The target was a DUF2384 domain-containing protein from Hyphomicrobiales, possibly represented here by a single domain. Its binding site comprised the last helix, the short C-terminal tail beyond it and the end of a neighbouring helix.

Target sequence: MSNLARKQTADNLRGRAGILAEAEAAALSGSALRLAPSRVKAALAPHFDANEIESVVAPHRTLQRRVARGEALTEDESDRAVRLARIADHAERVFGDSDKAGRWLRKPVPALHGRTPVELLQTETGARKVEDELIRIDHGIFG

The starting design was a helical minibinder of 77 residues: LRELVERVIAEVSRRSSGLPIPEQIVIWRRALVALLEAVERRYGKEAAREIALYLMDKYALSKRELRWFREYLRSLE

The two are predicted to dock like this:
Amino acid sequence: MSNLARKQTADNLRGRAGILAEAEAAALSGSALRLAPSRVKAALAPHFDANEIESVVAPHRTLQRRVARGEALTEDESDRAVRLARIADHAERVFGDSDKAGRWLRKPVPALHGRTPVELLQTETGARKVEDELIRIDHGIFG
Amino acid sequence: LRELVERVIAEVSRRSSGLPIPEQIVIWRRALVALLEAVERRYGKEAAREIALYLMDKYALSKRELRWFREYLRSLE
Repeated sequence: MSNLARKQTADNLRGRAGILAEAEAAALSGSALRLAPSRVKAALAPHFDANEIESVVAPHRTLQRRVARGEALTEDESDRAVRLARIADHAERVFGDSDKAGRWLRKPVPALHGRTPVELLQTETGARKVEDELIRIDHGIFG
Repeated sequence: LRELVERVIAEVSRRSSGLPIPEQIVIWRRALVALLEAVERRYGKEAAREIALYLMDKYALSKRELRWFREYLRSLE
């Protein structure tokens, strides 16, 4: 891996941590969270491609328009971005390896009825199931 | 042997599914240890090593669980 690619990944993961910290602060203070689309794209890039981000956070046309106009995401769009960031962060902590976490997010999982973690992140209920499975894996529960 | 191990894993999964996660944790910790001990006693340390390596390759294991398996493998040397 080149020094530039390592630096870019490290910057993206710091941005993800920053987004998660900002979301926690907003929740605890009762403030609305409205994230910049470019921050979201950079923070989520280590684990999610553009199609995956657009399928959960906001459609391509909407994201492009917000970037062009310098507009933040809505509160709901920002919450969905935090959902992706939280799951990626949790998977990395569980597996201790960013590549392994990324591969797991795309594998059919028997405990999730053969669905992939990524496809379940479309809803809060699906994301909760993915998070429960990460807790189970972290504690040695097979299937 | 692998088929037998997988049948045991499937049975533990069936009995523990639907329980709260903290209860599943207890059941699985005991089941994994008992399974590997039974393999070692019945089929020897080489078989236990083979099964541990098989499980490490087949299942998504956390960093913590991989460490446990590595320590277990060392205990068989």

In each round, a script applied one or more swaps to the working design, the best obtained up to that point. All structures and binding outcomes were computed predictions, untested by experiment.

## Round 1: Tyr59 to Met

Tyr59, in the binder's third helix, rested against target Phe142 and was changed to Met. Predicted binding worsened sharply, and the swap was dropped. The variant could not be placed reliably on the target, perhaps because a flexible chain replaced a broad aromatic surface beside Phe142.

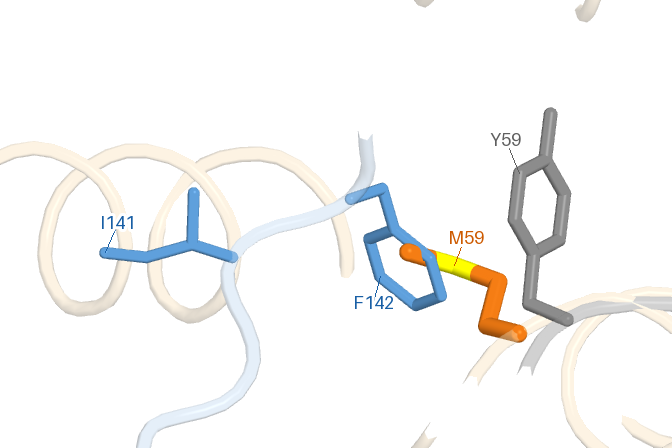
Tyr59 to Met, overlaid on the earlier pose, with the old side chain in gray, the new in orange and target Ile141 and Phe142 in blue. Each close-up shows one of several predicted models, with close polar atoms joined by dashes; the text counts only contacts that most of the models share.

## Round 2: Leu61 to Gln

Binder loop residue Leu61, which touched target Phe142 and hydrogen-bonded through its backbone to target Lys100, became Gln. On this prediction, the swap would weaken binding, so Leu stayed. No dependable binding mode emerged. A polar amide probably suited the hydrophobic surroundings poorly.

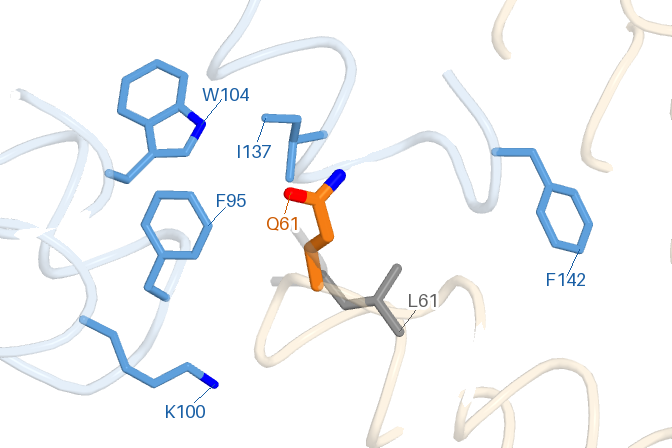
Leu61 to Gln, with target Phe95, Lys100, Ile137 and Phe142.

## Round 3: Trp28 to Met

Met replaced Trp28, which lay against target Ile141 and Phe142 from the binder's second helix. The modelled interface was plausibly far less stable, and Trp was retained. The new contacts were uncertain, but Met presumably could not cover both hydrophobic residues as the indole had.

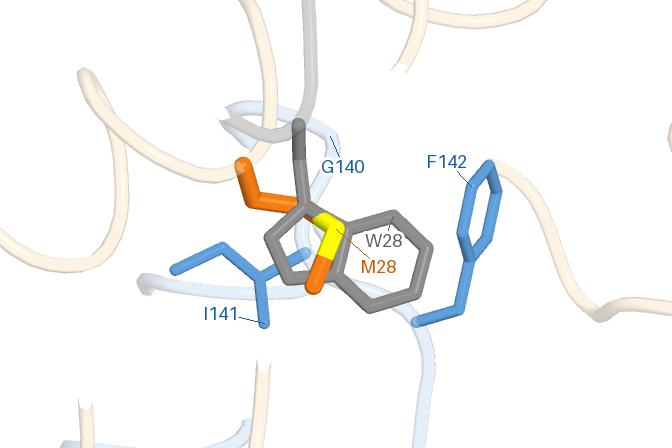
Trp28 to Met, with target Gly140, Ile141 and Phe142.

## Round 4: Phe69 to Glu

Phe69, in the binder's fourth helix, also contacted target Phe142 and was changed to Glu. In prediction, the variant looked like a much worse binder than the working design and was discarded. Its placement was unresolved; burying a carboxylate against a nonpolar ring would likely be costly.

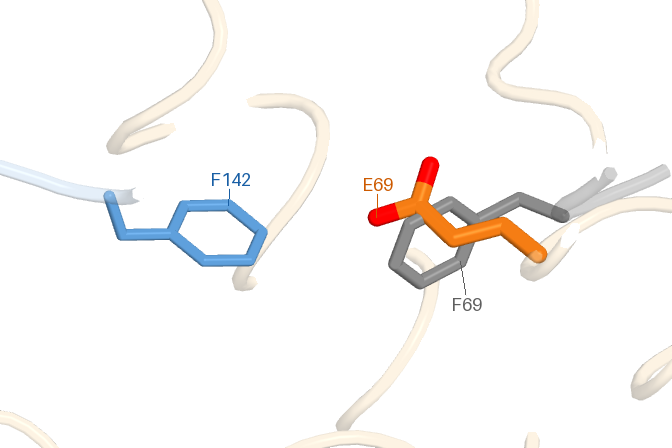
Phe69 to Glu, overlaid on the earlier pose beside target Phe142.

## Round 5: Arg64 to Met

Binder Arg64, a fourth-helix residue hydrogen-bonded to the backbone of target Asp138, became Met. This left a much weaker predicted binder, so Arg stayed. No trustworthy complex was obtained, possibly because the Met side chain could not donate that hydrogen bond.

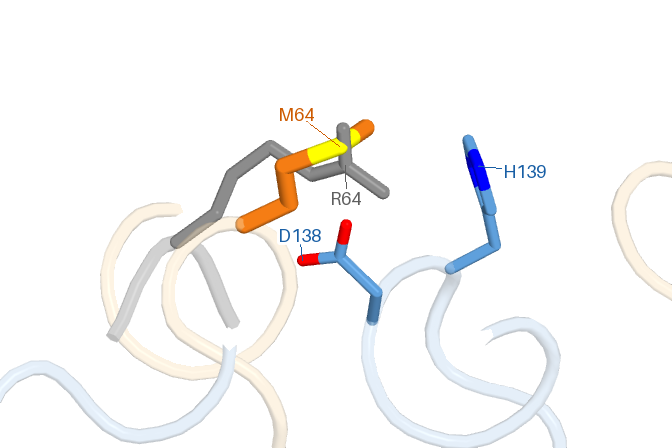
Arg64 to Met, overlaid on the earlier pose with target Asp138 and His139.

## Round 6: Leu61 to Trp

Binder Leu61, the loop contact with target Phe142 and Lys100, was changed to Trp. Computed binding worsened greatly, and the swap was rejected. The binding geometry remained unclear. Together with the Gln result, this suggested that size mattered here as well as hydrophobicity.

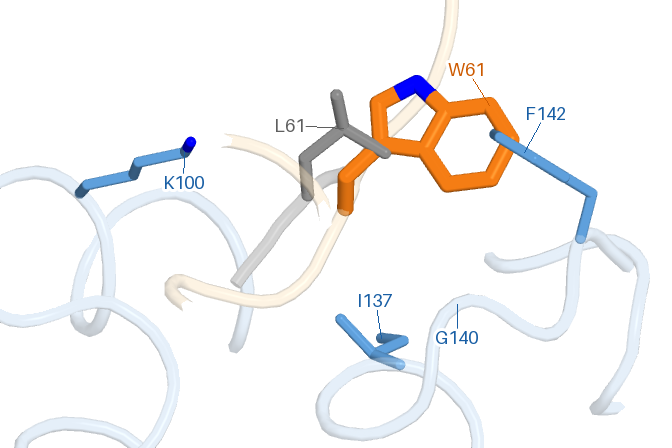
Leu61 to Trp, overlaid on the earlier pose with target Lys100, Ile137 and Phe142.

## Round 7: Ala60 to Gly and Leu61 to Pro

Two binder loop residues changed together: Ala60, which touched target Phe95, to Gly, and Leu61, which contacted target Phe142 and Lys100, to Pro. The pair was predicted to weaken binding and was dropped. No contacts could be assigned with confidence. Gly loosens a backbone, whereas Pro restricts it and lacks an amide hydrogen, so either could have disturbed the loop.

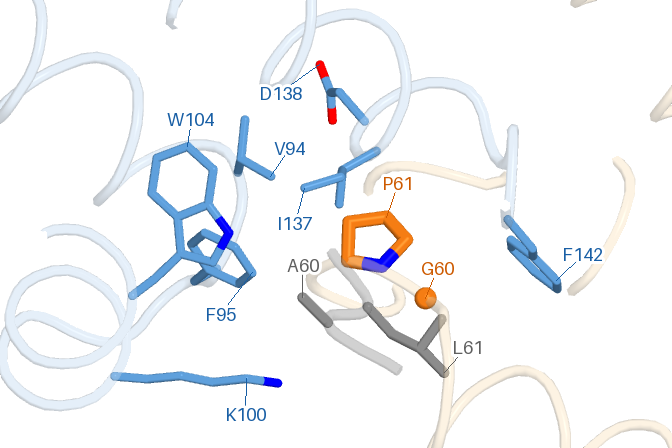
Ala60 to Gly and Leu61 to Pro, with target Phe95, Lys100 and Phe142.

## Round 8: Ile25 to Phe

Phe replaced Ile25, which met target His139 and Ile141 from the binder's second helix. The modelled interface was plausibly less stable, and Ile was kept. The variant had no well-defined position on the target; the ring may have been too bulky for the space.

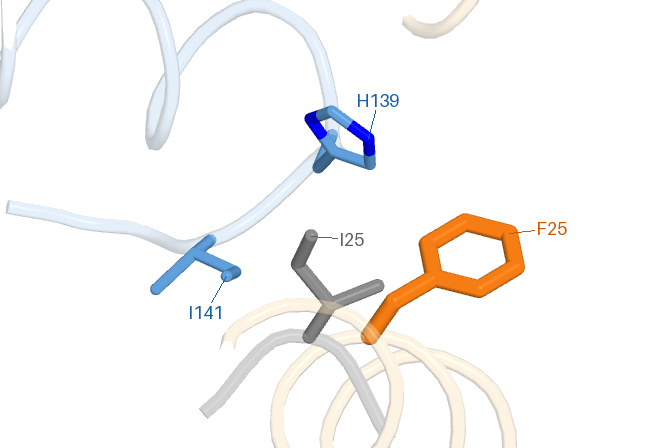
Ile25 to Phe, with target His139 and Ile141.

## Round 9: Ala60 to Lys

Binder Ala60, in the loop beside target Phe95, became Lys. By computation, this looked like a far worse binder than the working design, and it was set aside. No reliable arrangement was found. A long, charged side chain was probably hard to accommodate against this hydrophobic patch.

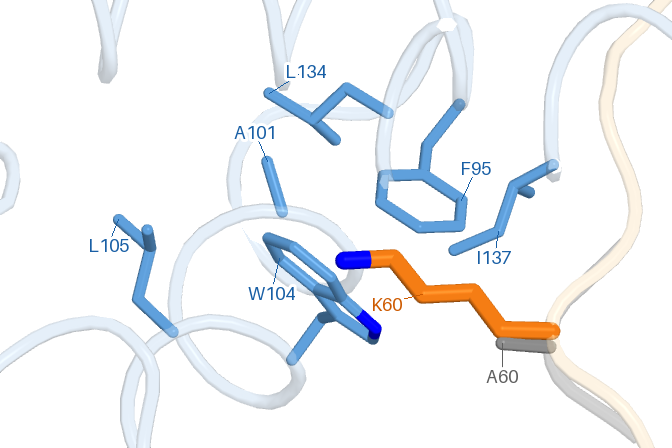
Ala60 to Lys, overlaid on the earlier pose with target Phe95, Trp104, Leu134 and Ile137.

## Round 10: Ile25 to Asn

Binder Ile25, next to target His139 and Ile141, was changed to Asn. The swap left a much weaker binder in prediction and was discarded. Although the contacts were unresolved, losing nonpolar character here appeared more damaging than gaining bulk with Phe.

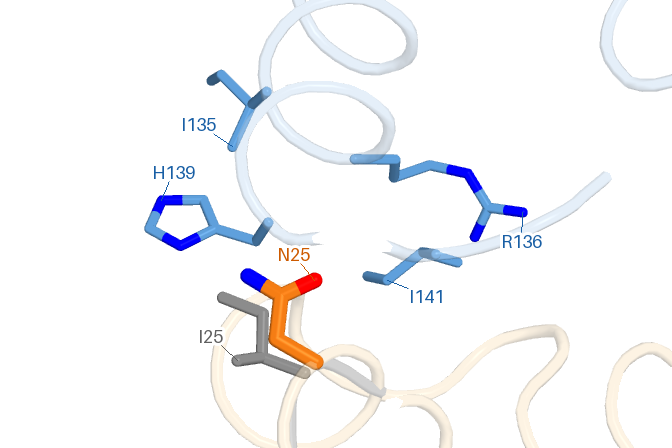
Ile25 to Asn, overlaid on the earlier pose with target His139 and Ile141.

## Round 11: Arg64 to Ile

Ile replaced binder Arg64, the hydrogen-bond donor to the backbone of target Asp138. Expected binding fell steeply, and Arg was retained. The model settled on no convincing complex. Like Met, Ile lacked both charge and a side-chain donor, which pointed to a need for polar interactions here.

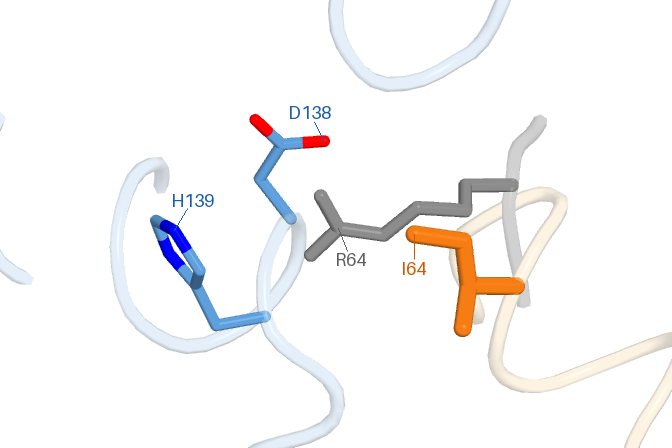
Arg64 to Ile, with target Asp138 and His139.

## Round 12: Trp28 to Phe and Arg64 to Gly

Binder Trp28, which covered target Ile141 and Phe142, became Phe, while Arg64, bonded to target Asp138, became Gly. On this prediction, binding would be far weaker, and neither swap was kept. The docking was uncertain. Losing Arg64 might have sufficed, given the earlier rounds, so the smaller ring could not be judged separately.

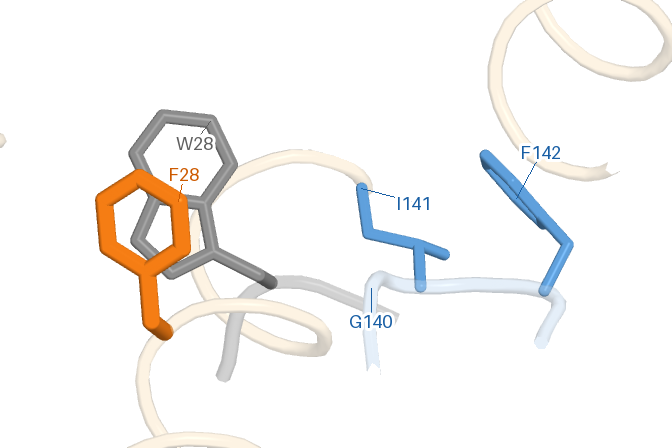
Trp28 to Phe, with target Gly140, Ile141 and Phe142.

## Round 13: Glu65 to Met

Glu65, in the binder's fourth helix, lay against target Gly140 and was changed to Met. The computed interface was plausibly far more stable, and the variant became the working design.

Met65 touched target His139 as well as Gly140. Binder Ile9 and Leu55 gained contact with target Phe142, while Gln24 lost target Ile141 and Leu61 lost its hydrogen bond to target Lys100. A flexible, nonpolar chain probably lay along the tail more readily than a carboxylate, which must shed water to do so.

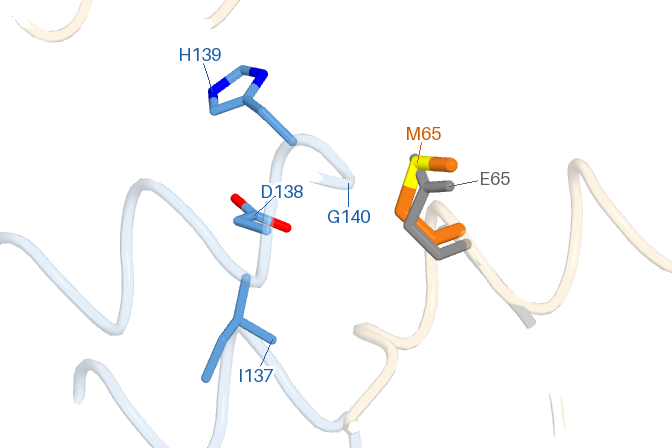
Glu65 to Met, with target Asp138, His139 and Gly140.

## Round 14: Glu23 to Arg and Leu61 to Met

Binder Glu23, a second-helix residue without persistent target contact, became Arg, and Leu61, still against target Phe142, became Met. In the model, the variant looked like a better binder than the working design, and both swaps were carried forward.

Met61 kept the Phe142 contact, and Arg23 found no consistent partner. Binder Ile21 reached target Arg136 and Ala60 reached target Ile137, while Leu55 left Phe142. Met may have offered a pliable hydrophobic fit that Gln and Trp could not, but neither swap was tested alone.

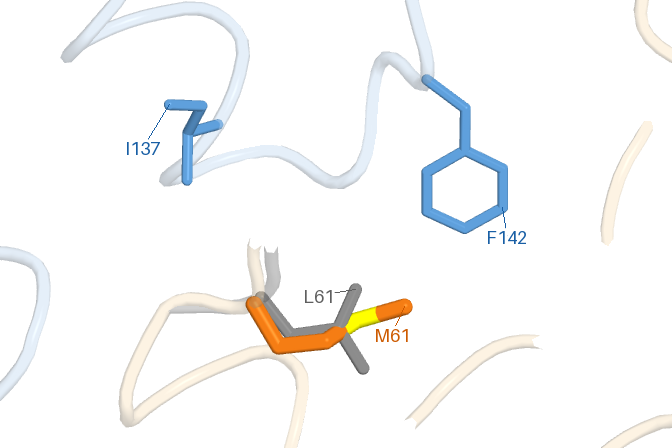
Leu61 to Met, with target Ile137 and Phe142.

## Round 15: Ile9 to Leu and Ile25 to Val

Ile9, touching target Phe142 from the binder's first helix, became Leu, and Ile25, now touching target His139, became Val. The pair left a much weaker predicted binder and was rejected.

Both positions kept their partners, while binder Ile21 gained target Ile135 and Ala60 regained target Phe95. These contacts did not explain so large a decline.

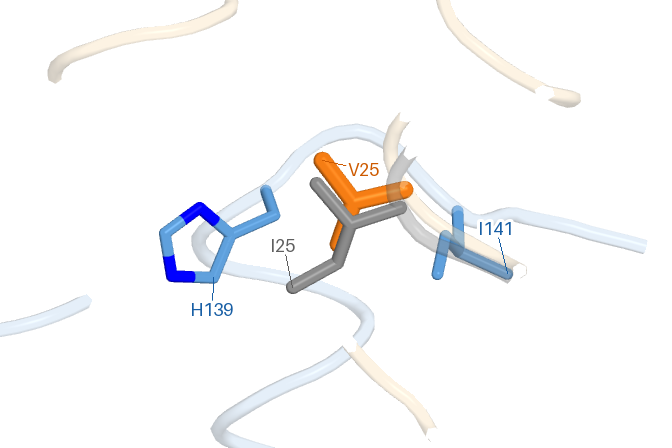
Ile25 to Val, with target His139 and Ile141.

## Round 16: Met56 to Arg

Met56, in the binder's third helix, had no sustained contact with the target and was changed to Arg. Predicted binding improved, and the swap entered the working design.

Arg56 likewise had no regular target partner. Binder Ser13, Gln24 and Met61 gained target Gly143, Ile141 and Phe95, respectively, while Ile9 and Met61 lost target Phe142 and Ala60 lost target Ile137. The benefit was presumably indirect, perhaps through a shift in how the helices sat.

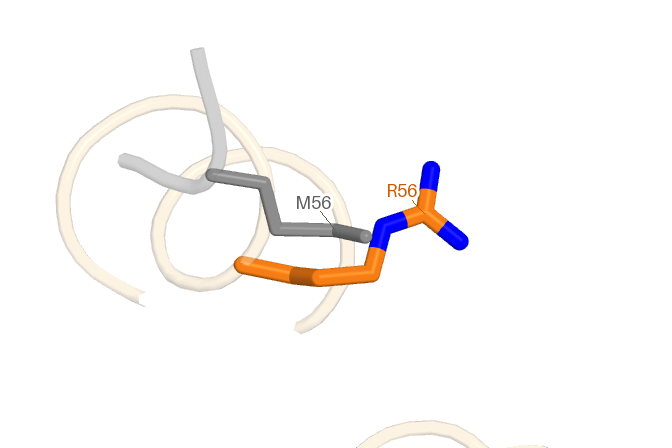
Met56 to Arg, with no target residue near enough to be drawn.

## Round 17: Ser62 to Tyr and Lys63 to Tyr

Binder Ser62 and Lys63 both became Tyr. Ser62, in the loop, had nestled against target Val94, Ile137 and Asp138, hydrogen-bonding to the backbones of Ile137 and Asp138. Lys63, opening the fourth helix, had touched target Gly96 and shared a backbone hydrogen bond with Val94.

On this prediction, the swaps would make binding far weaker, and both were dropped. The variant had no credible placement. A large ring at position 62 may have forced the loop away, although Tyr63 could also have contributed.

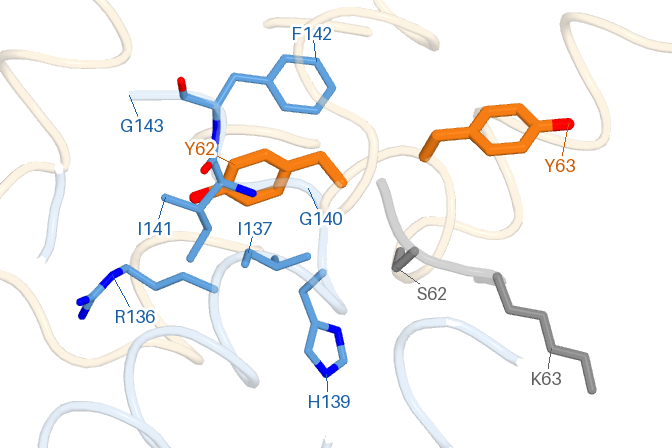
Ser62 to Tyr and Lys63 to Tyr, overlaid on the earlier pose with target Ile137, His139 and Phe142.

## Round 18: Gln24 to Tyr and Met65 to Ile

Binder Gln24, touching target Ile141 from the second helix, became Tyr, and Met65, against target His139 and Gly140, became Ile. The modelled interface was plausibly much less stable, and the working design stood.

Ile65 kept the same partners, whereas Tyr24 met target Arg136 and Gly140. Binder Trp28 gained Gly140 and Tyr59 gained Ile141, but Ser13 and Trp28 lost target Gly143, and Phe69 lost target Phe142. A looser hold on the end of the tail may have been responsible, through either swap or both.

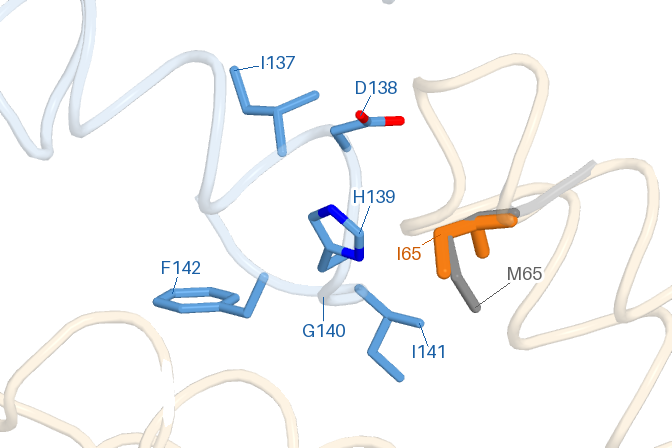
Met65 to Ile, with target His139, Gly140 and Phe142.

## What the predictions favored

The best design came from round 16 and carried Glu23 to Arg, Met56 to Arg, Leu61 to Met and Glu65 to Met. Its interface was modelled with confidence, and it was predicted to bind far better than the start.

Final sequence: LRELVERVIAEVSRRSSGLPIPRQIVIWRRALVALLEAVERRYGKEAAREIALYLRDKYAMSKRMLRWFREYLRSLE

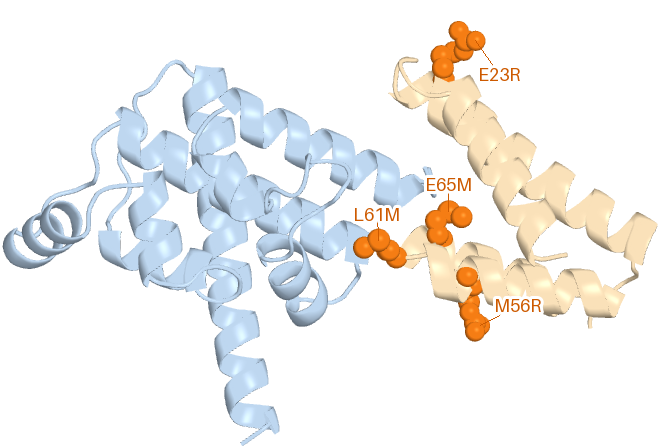
The final complex, with the target in pale blue, the binder in pale orange and the changed side chains as orange spheres.

The predictions favored a hydrophobic cradle for the target's tail. Binder Trp28, Tyr59 and Phe69 supplied aromatic surfaces around target Phe142, while Ile25 offered a medium-sized aliphatic chain to target His139. Replacing the charge at binder position 65 with flexible Met, beside target His139 and Gly140, gave the largest predicted gain.

Against the target's helices, the favored binder had a small Ala60 and a moderately sized hydrophobic residue at position 61, followed by polar anchors. Compact Ser62 hydrogen-bonded to the target backbone, the Lys63 backbone paired with that of target Val94, and Arg64 formed a salt bridge with target Asp138. Arg56 helped without direct contact, while the role of Arg23 remained unresolved.

The predictions argued against removing the binder's aromatic rings or Arg64, placing polar or charged groups at its nonpolar contacts, and crowding position 25 or the loop with bulky side chains.